User: What is the target, and where does the antibody sit on it?

Advisor: It is a DUF2283 domain-containing protein from Flavobacteriales. The site spans several strands and neighbouring loops, mixing hydrophobic and charged side chains.

User: Here is the target: MKKKSLVLKLSDNSEVGYLYLPNHPGIGVKGASVKQLPIQKLIKGYKGADIYFDFNDKDELIGIEVLD

And the starting Fv, with heavy (HC) and light (LC) variable domains: VH: EVQLVESGAEVKKPGASVKVSCKASGYTSKKYPIHWVRQAPGQRLEWMGWIRLLIPNEKYSQKFQDRVTITRDTSASTAYMELSSLRSEDTAIYYCARSDRRPSYDSDDGTYYLRMYWGQGTLVTVSS VL: QSALTQPASVSGSPGQSITISCTGTSSEFGEDTYQSWFQQHPGKAPKLMLYDVSKRASGVSSRFSGSKSGNTASLTISGLQAEDEADYYCSSQDFGNGLVFGGGTKLTVL

Predicted starting complex, target first:
């Protein structure tokens, strides 16, 4: 079974980045993420960029969305 | 300041489709999702769906998923909501909305706050 | 499918306090959900009053407060004023799955 690479996708002006983790089914696959959590739910008092974690239907982290 | 401007009112016949646009001015960032919410006369607010910028991860309410398509033109800072197979009960005001995903700092009073922006609403009338 | 459950109407006199309830199922109020409250005057778009149960949106008076117990969120308005007469909607959202509104509550101020 081949291991998928990490992929980083940026918007035109780099205001949004999305990191596809190796277990993500792939760029352009709709419905891969069924739940998103903001980093503030995981780290109290968080200071930094807006970060959101995408999970699949098995509660596995598959992607990370970062807002500048 | 952020302003959401929706397209003008529309009158449609049953069975037709309508496409409402929502253009953001005052921000060029495409990082915030756009929500679509409707309200029939005298009725409650109904969430229809939302769309994110970078990943094709539109979410639709179960009620509308078979008839609604939400799209985004990132180059024009515009979101669209298209509702097909219109019925008279689809007569409503259709709002687009954007919420800050995270509190912002207000230097005037030294506190953090969260803002939400709504379009002015688009009246769609479906009559035979 | 269904809206979150709110009373259809509540009323109060100027200066009093009132509370509006909003009840959902355990899935609608699950651990990773957020509840918000919106005010809507006739002919106007809704205005966000509270987010994440109890946090006030920008410019919202401290007379508006929120709480949650189990699957019920509550909006309390103290020191009622005539301007508070409006429709009030709760919502619950999971940012990955969407949002649901309550059925709305009409607040009448004598």

How should I read the results?

Advisor: All structures and binding effects are predictions from modelled interfaces, not measurements. Numbering is sequential along each chain. Each mutant is compared with the reference, the best design so far.

User: What does HC L54F do in CDR-H2?

Advisor: It ranks better and becomes the reference. Leucine lies against target K9, L10, S11, V16 and G17. Phenylalanine keeps these and reaches Y18, so its broader ring probably covers the patch more fully.

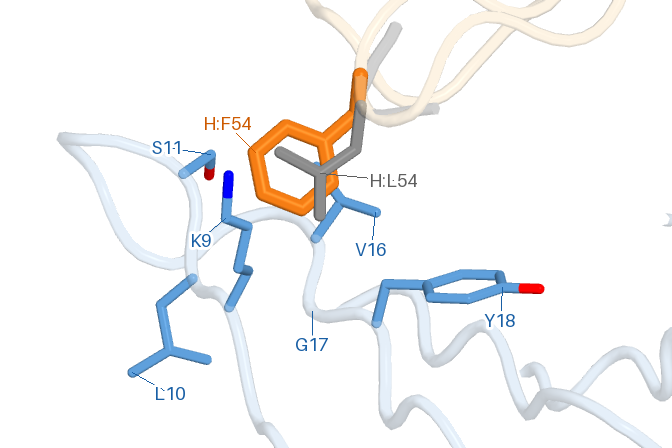
HC L54F beside target K9–S11 and V16–Y18, with the old side chain gray, the new orange and the target blue. In every panel, a dashed line is a polar contact in that particular model; only those that persist from model to model count as bonds in the text.

User: And HC R102Y in CDR-H3 with LC Q93H in CDR-L3?

Advisor: The pair is predicted to boost binding and is kept. Arginine only grazes target D50, whereas tyrosine packs against target P38, Q40 and K41. HC P103 and S104 gain hydrogen bonds to target Q40 and D50. LC position 93 makes no steady contact either way, so tyrosine is the likelier cause, though it is not isolated.

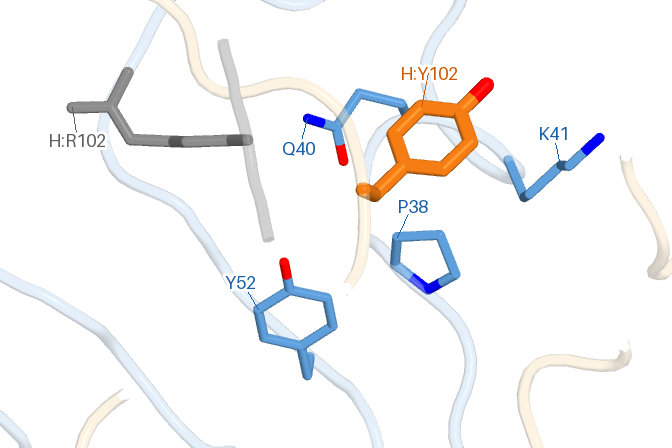
HC R102Y near target P38, Q40, K41 and Y52, with the old binder overlaid on the new pose.

User: What about HC Y32Q/Y102K, in CDR-H1 and CDR-H3?

Advisor: This mutant ranks far worse. Lysine gives up the tyrosine's packing, merely brushing target Y52, and the HC P103 and S104 hydrogen bonds vanish. Glutamine adds only a faint touch on target L67. Either substitution could contribute.

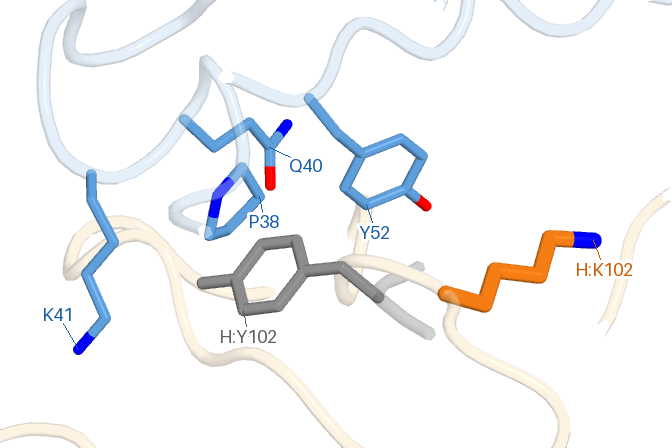
HC Y102K with target P38, Q40, K41 and Y52.

User: And HC Y102Q alone?

Advisor: It is predicted to diminish binding. Glutamine contacts target D50 and hydrogen-bonds to Y52, but leaves the P38 patch, and the same neighbouring bonds disappear. The ring seems to supply packing and hold the loop in a way flexible polar side chains do not.

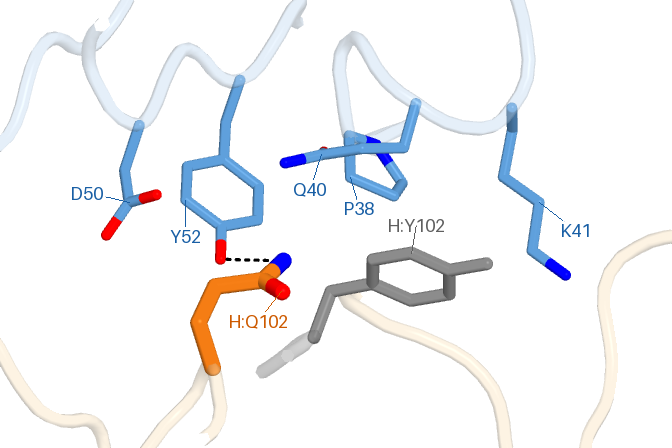
HC Y102Q among target P38, Q40, K41, D50 and Y52.

User: How does LC E31D fare in CDR-L1?

Advisor: The ranking is about level, so the reference stays. Both acids only skim target K41.

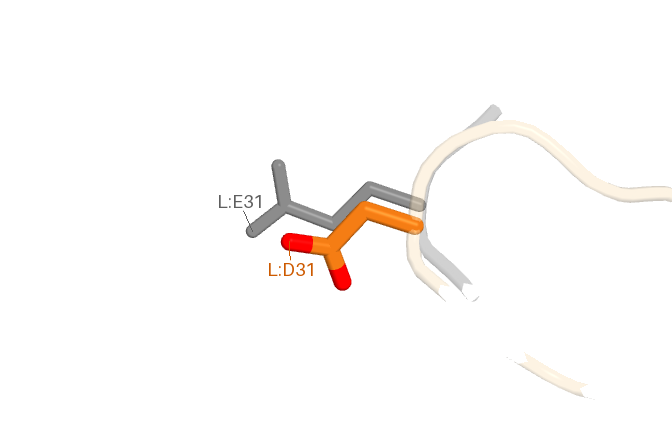
LC E31D, with no target residue close enough to draw.

User: What happens with HC P56D/N57D in CDR-H2?

Advisor: It ranks better and is carried forward. Proline has no steady contact, while HC D56 forms a salt bridge with target K30. Position 57 loses its hydrogen bond to the target S33 backbone, but HC K59 picks one up. Charge pairing plausibly helps.

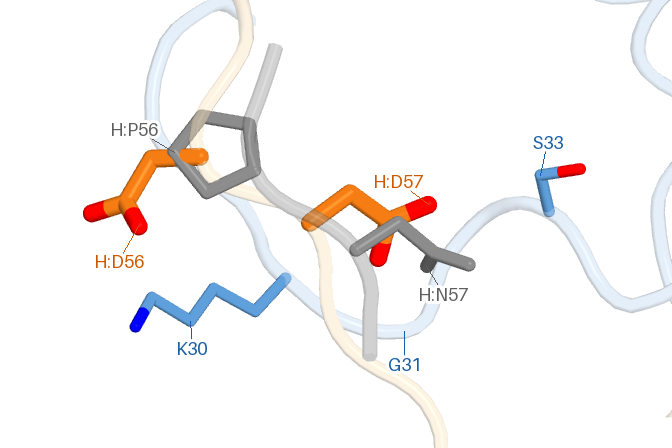
HC P56D/N57D beside target K30, G31 and S33.

User: And HC K30L/E58T/P103V, across the heavy-chain CDRs?

Advisor: Together they are predicted to boost binding, giving a new reference. Leucine, like lysine, hardly meets the target; threonine drops a salt bridge to target K30; valine keeps proline's backbone bond to target Q40. HC D57 now rests on target K30 and hydrogen-bonds to the G31 backbone. These contacts do not clearly explain the gain.

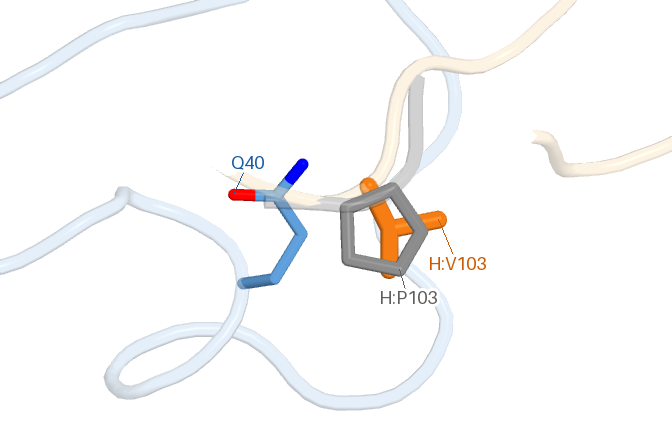
HC P103V next to target Q40.

User: What of HC Y27R/Y105W, in CDR-H1 and CDR-H3, with LC G96R in CDR-L3?

Advisor: The ranking hardly moves, and they are not kept. HC position 27 loses hydrogen bonds to target N13 and E15. Tryptophan extends the packing on target K47 to G48, and LC R96 bonds backbone to backbone with target V34. Gains and losses may cancel.

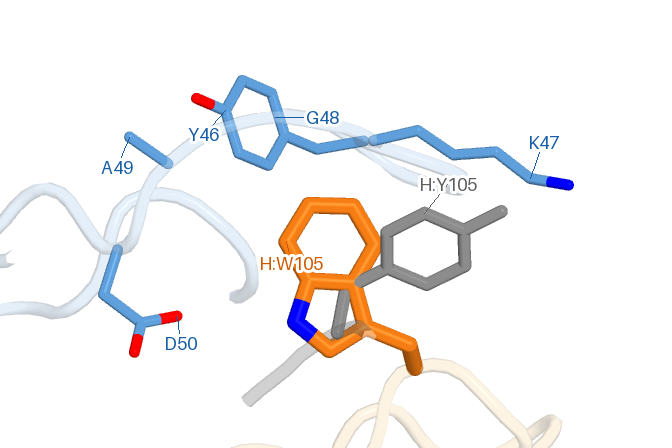
HC Y105W alongside target Y46 through D50.

User: And HC K31R in CDR-H1 with LC F95D in CDR-L3?

Advisor: Predicted binding is greatly diminished. Arginine retains lysine's contacts with target E15, L67 and D68, adding a salt bridge to D50. Aspartate trades phenylalanine's packing on target Q36, P38 and K41 for a salt bridge to K41. Losing the ring is the likelier cost, and the new charge pairs do not rescue the mutant.

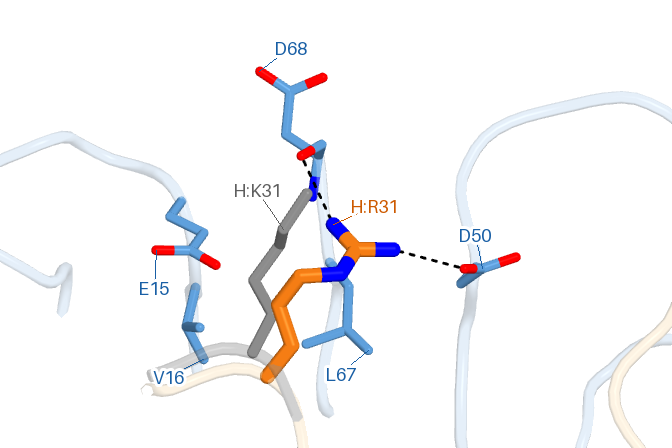
HC K31R with target E15, V16, D50, L67 and D68.

User: What does HC R52H do in CDR-H2?

Advisor: It ranks worse. Arginine forms salt bridges with target D54 and E65. Histidine, shorter and mostly uncharged, hydrogen-bonds to E65 but misses D54, suggesting that these acids need a long, positive partner.

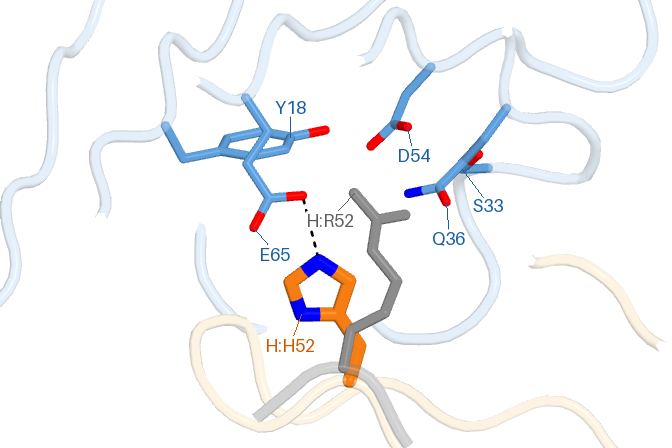
HC R52H near target Q36, D54 and E65.

User: How about HC Y27W/K31T in CDR-H1?

Advisor: These are predicted to diminish binding. Tryptophan loses tyrosine's hold on target N13 and E15. Threonine touches target E15 and V16, but not L67 or the D68 backbone. Their shares cannot be separated.

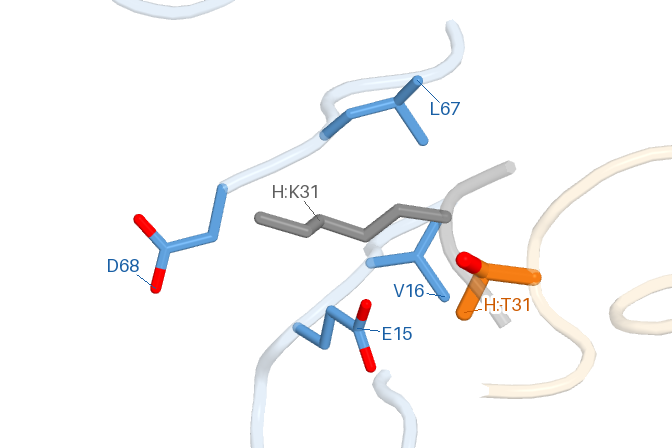
HC K31T with target E15, V16, L67 and D68.

User: And HC D57Q/Y112V, in CDR-H2 and CDR-H3, with LC F95Q?

Advisor: The mutant ranks far worse. HC Q57 moves from target K30 and G31 to S33, valine loses tyrosine's hydrogen bond to the target Y46 backbone, and LC Q95 gives up the ring's packing. Any of these could matter.

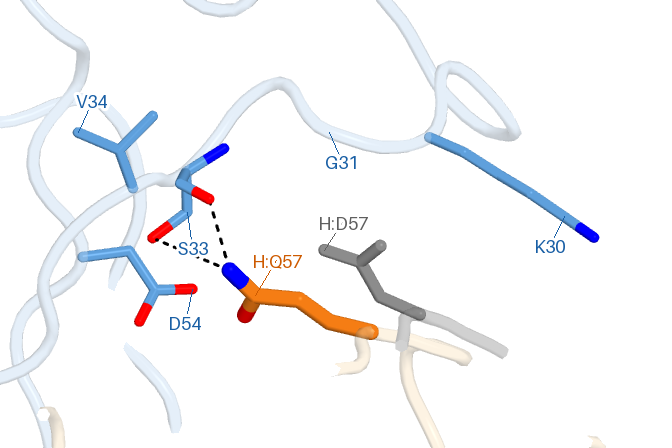
HC D57Q beside target K30, G31 and S33.

User: What about HC K31I by itself?

Advisor: It ranks worse. Isoleucine packs on target V16 and L67, but loses E15 and the hydrogen bond to the D68 backbone. A long side chain that donates hydrogen bonds seems to suit this acidic edge.

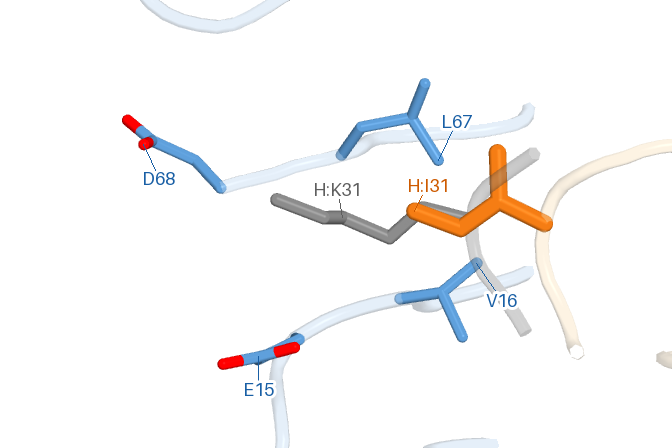
HC K31I among target E15, V16, L67 and D68.

User: And HC R52H/I55F/D57G, all in CDR-H2?

Advisor: A large drop in binding is predicted. The pose shifts, and neither histidine nor glycine keeps steady contact. Phenylalanine extends isoleucine's packing on target Y18 to K9, L10 and S11, without making up the loss. HC R52H is unfavorable alone, but the others may add to it.

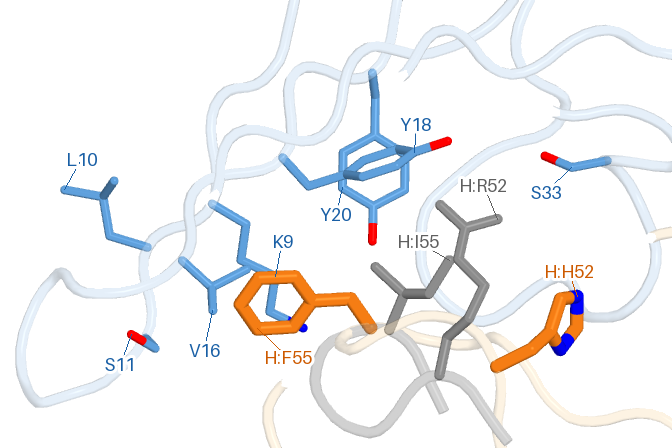
HC R52H/I55F near target K9–S11, Y18 and Y20.

User: What follows from HC R52Q with LC D32Q/F95T, in CDR-L1 and CDR-L3?

Advisor: This combination ranks far worse. Neutral HC Q52 loses the salt bridges, LC Q32 loosens the packing on target L37, and LC T95 swaps ring packing for a hydrogen bond to the target Q36 backbone. The losses probably accumulate.

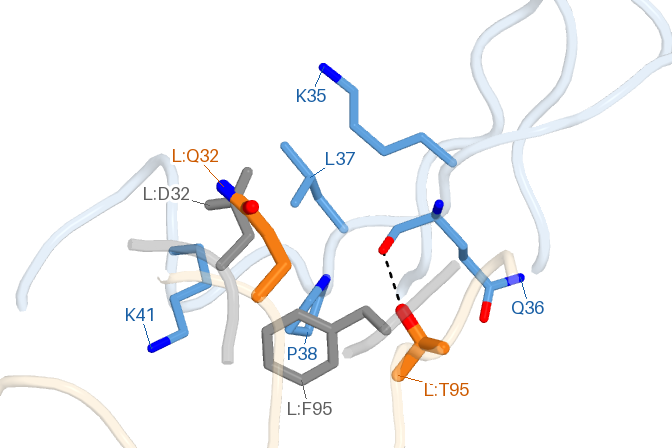
LC D32Q/F95T alongside target K35–P38 and K41.

User: And HC Y105I in CDR-H3?

Advisor: Predicted binding is essentially unchanged, and the reference stands. Isoleucine loses tyrosine's packing on target K47, so that contact appears dispensable.

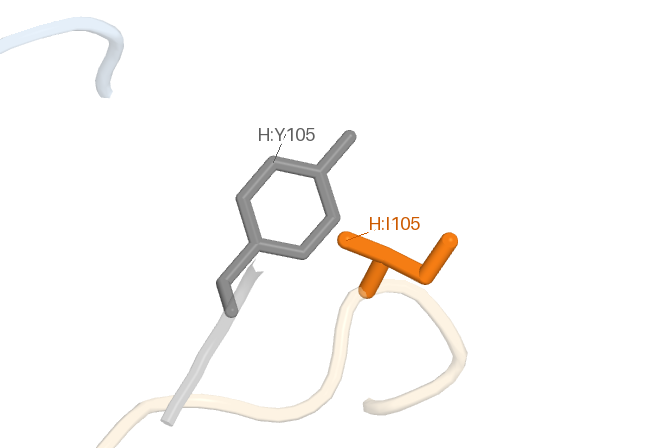
HC Y105I, with the old binder overlaid on the new pose and no target residue close enough to draw.

User: What does HC I55V do in CDR-H2?

Advisor: It ranks far worse. Valine, one methyl group smaller, still packs on target Y18, while HC Y27 loses target N13 and E15. A looser fit may unsettle the interface, but the contacts do not explain so large a drop.

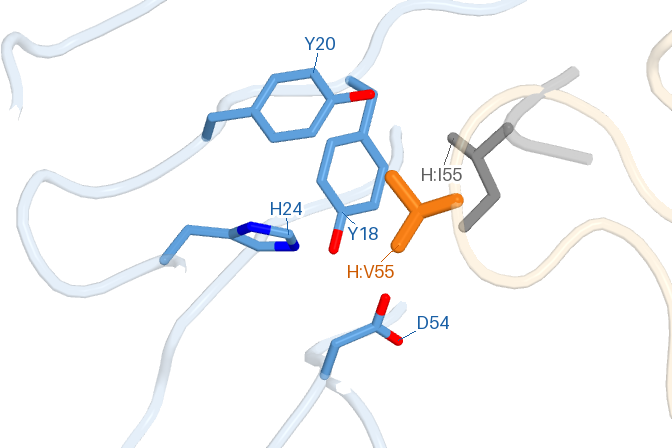
HC I55V near target Y18, Y20, H24 and D54.

User: Which design is best overall?

Advisor: The one carrying HC K30L/L54F/P56D/N57D/E58T/R102Y/P103V and LC Q93H. It ranks far better than the start, with a confidently predicted interface.

Its sequence: VH: EVQLVESGAEVKKPGASVKVSCKASGYTSLKYPIHWVRQAPGQRLEWMGWIRLFIDDTKYSQKFQDRVTITRDTSASTAYMELSSLRSEDTAIYYCARSDRYVSYDSDDGTYYLRMYWGQGTLVTVSS VL: QSALTQPASVSGSPGQSITISCTGTSSEFGEDTYQSWFQQHPGKAPKLMLYDVSKRASGVSSRFSGSKSGNTASLTISGLQAEDEADYYCSSHDFGNGLVFGGGTKLTVL

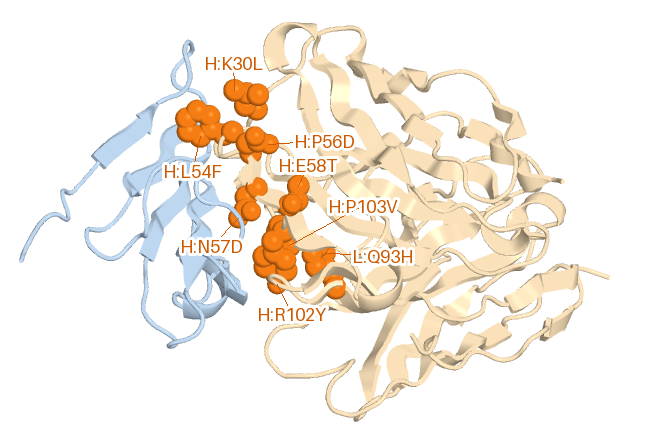
The final complex, with the target pale blue, the binder pale orange and side chains that differ from the start as orange spheres.

User: So what does this target want from a binder?

Advisor: The predictions favor aromatic packing framed by matched charges. HC F54 covers the target patch from K9 to Y18, with HC I55 beside it. HC Y102 and LC F95 pack around target P38, although the evidence for LC F95 comes only from combined substitutions.

They also favor HC R52 against target D54 and E65, HC K31 reaching target E15 and D68, and probably an acid at HC 56 facing target K30. HC R101 also pairs with target E65, but is never varied. HC 105 and LC 31 look tolerant.

On these predictions, avoid shortening HC I55, putting short or neutral side chains at HC 31 or 52, and trading the central rings for polar residues, even when that offers a new hydrogen bond or salt bridge.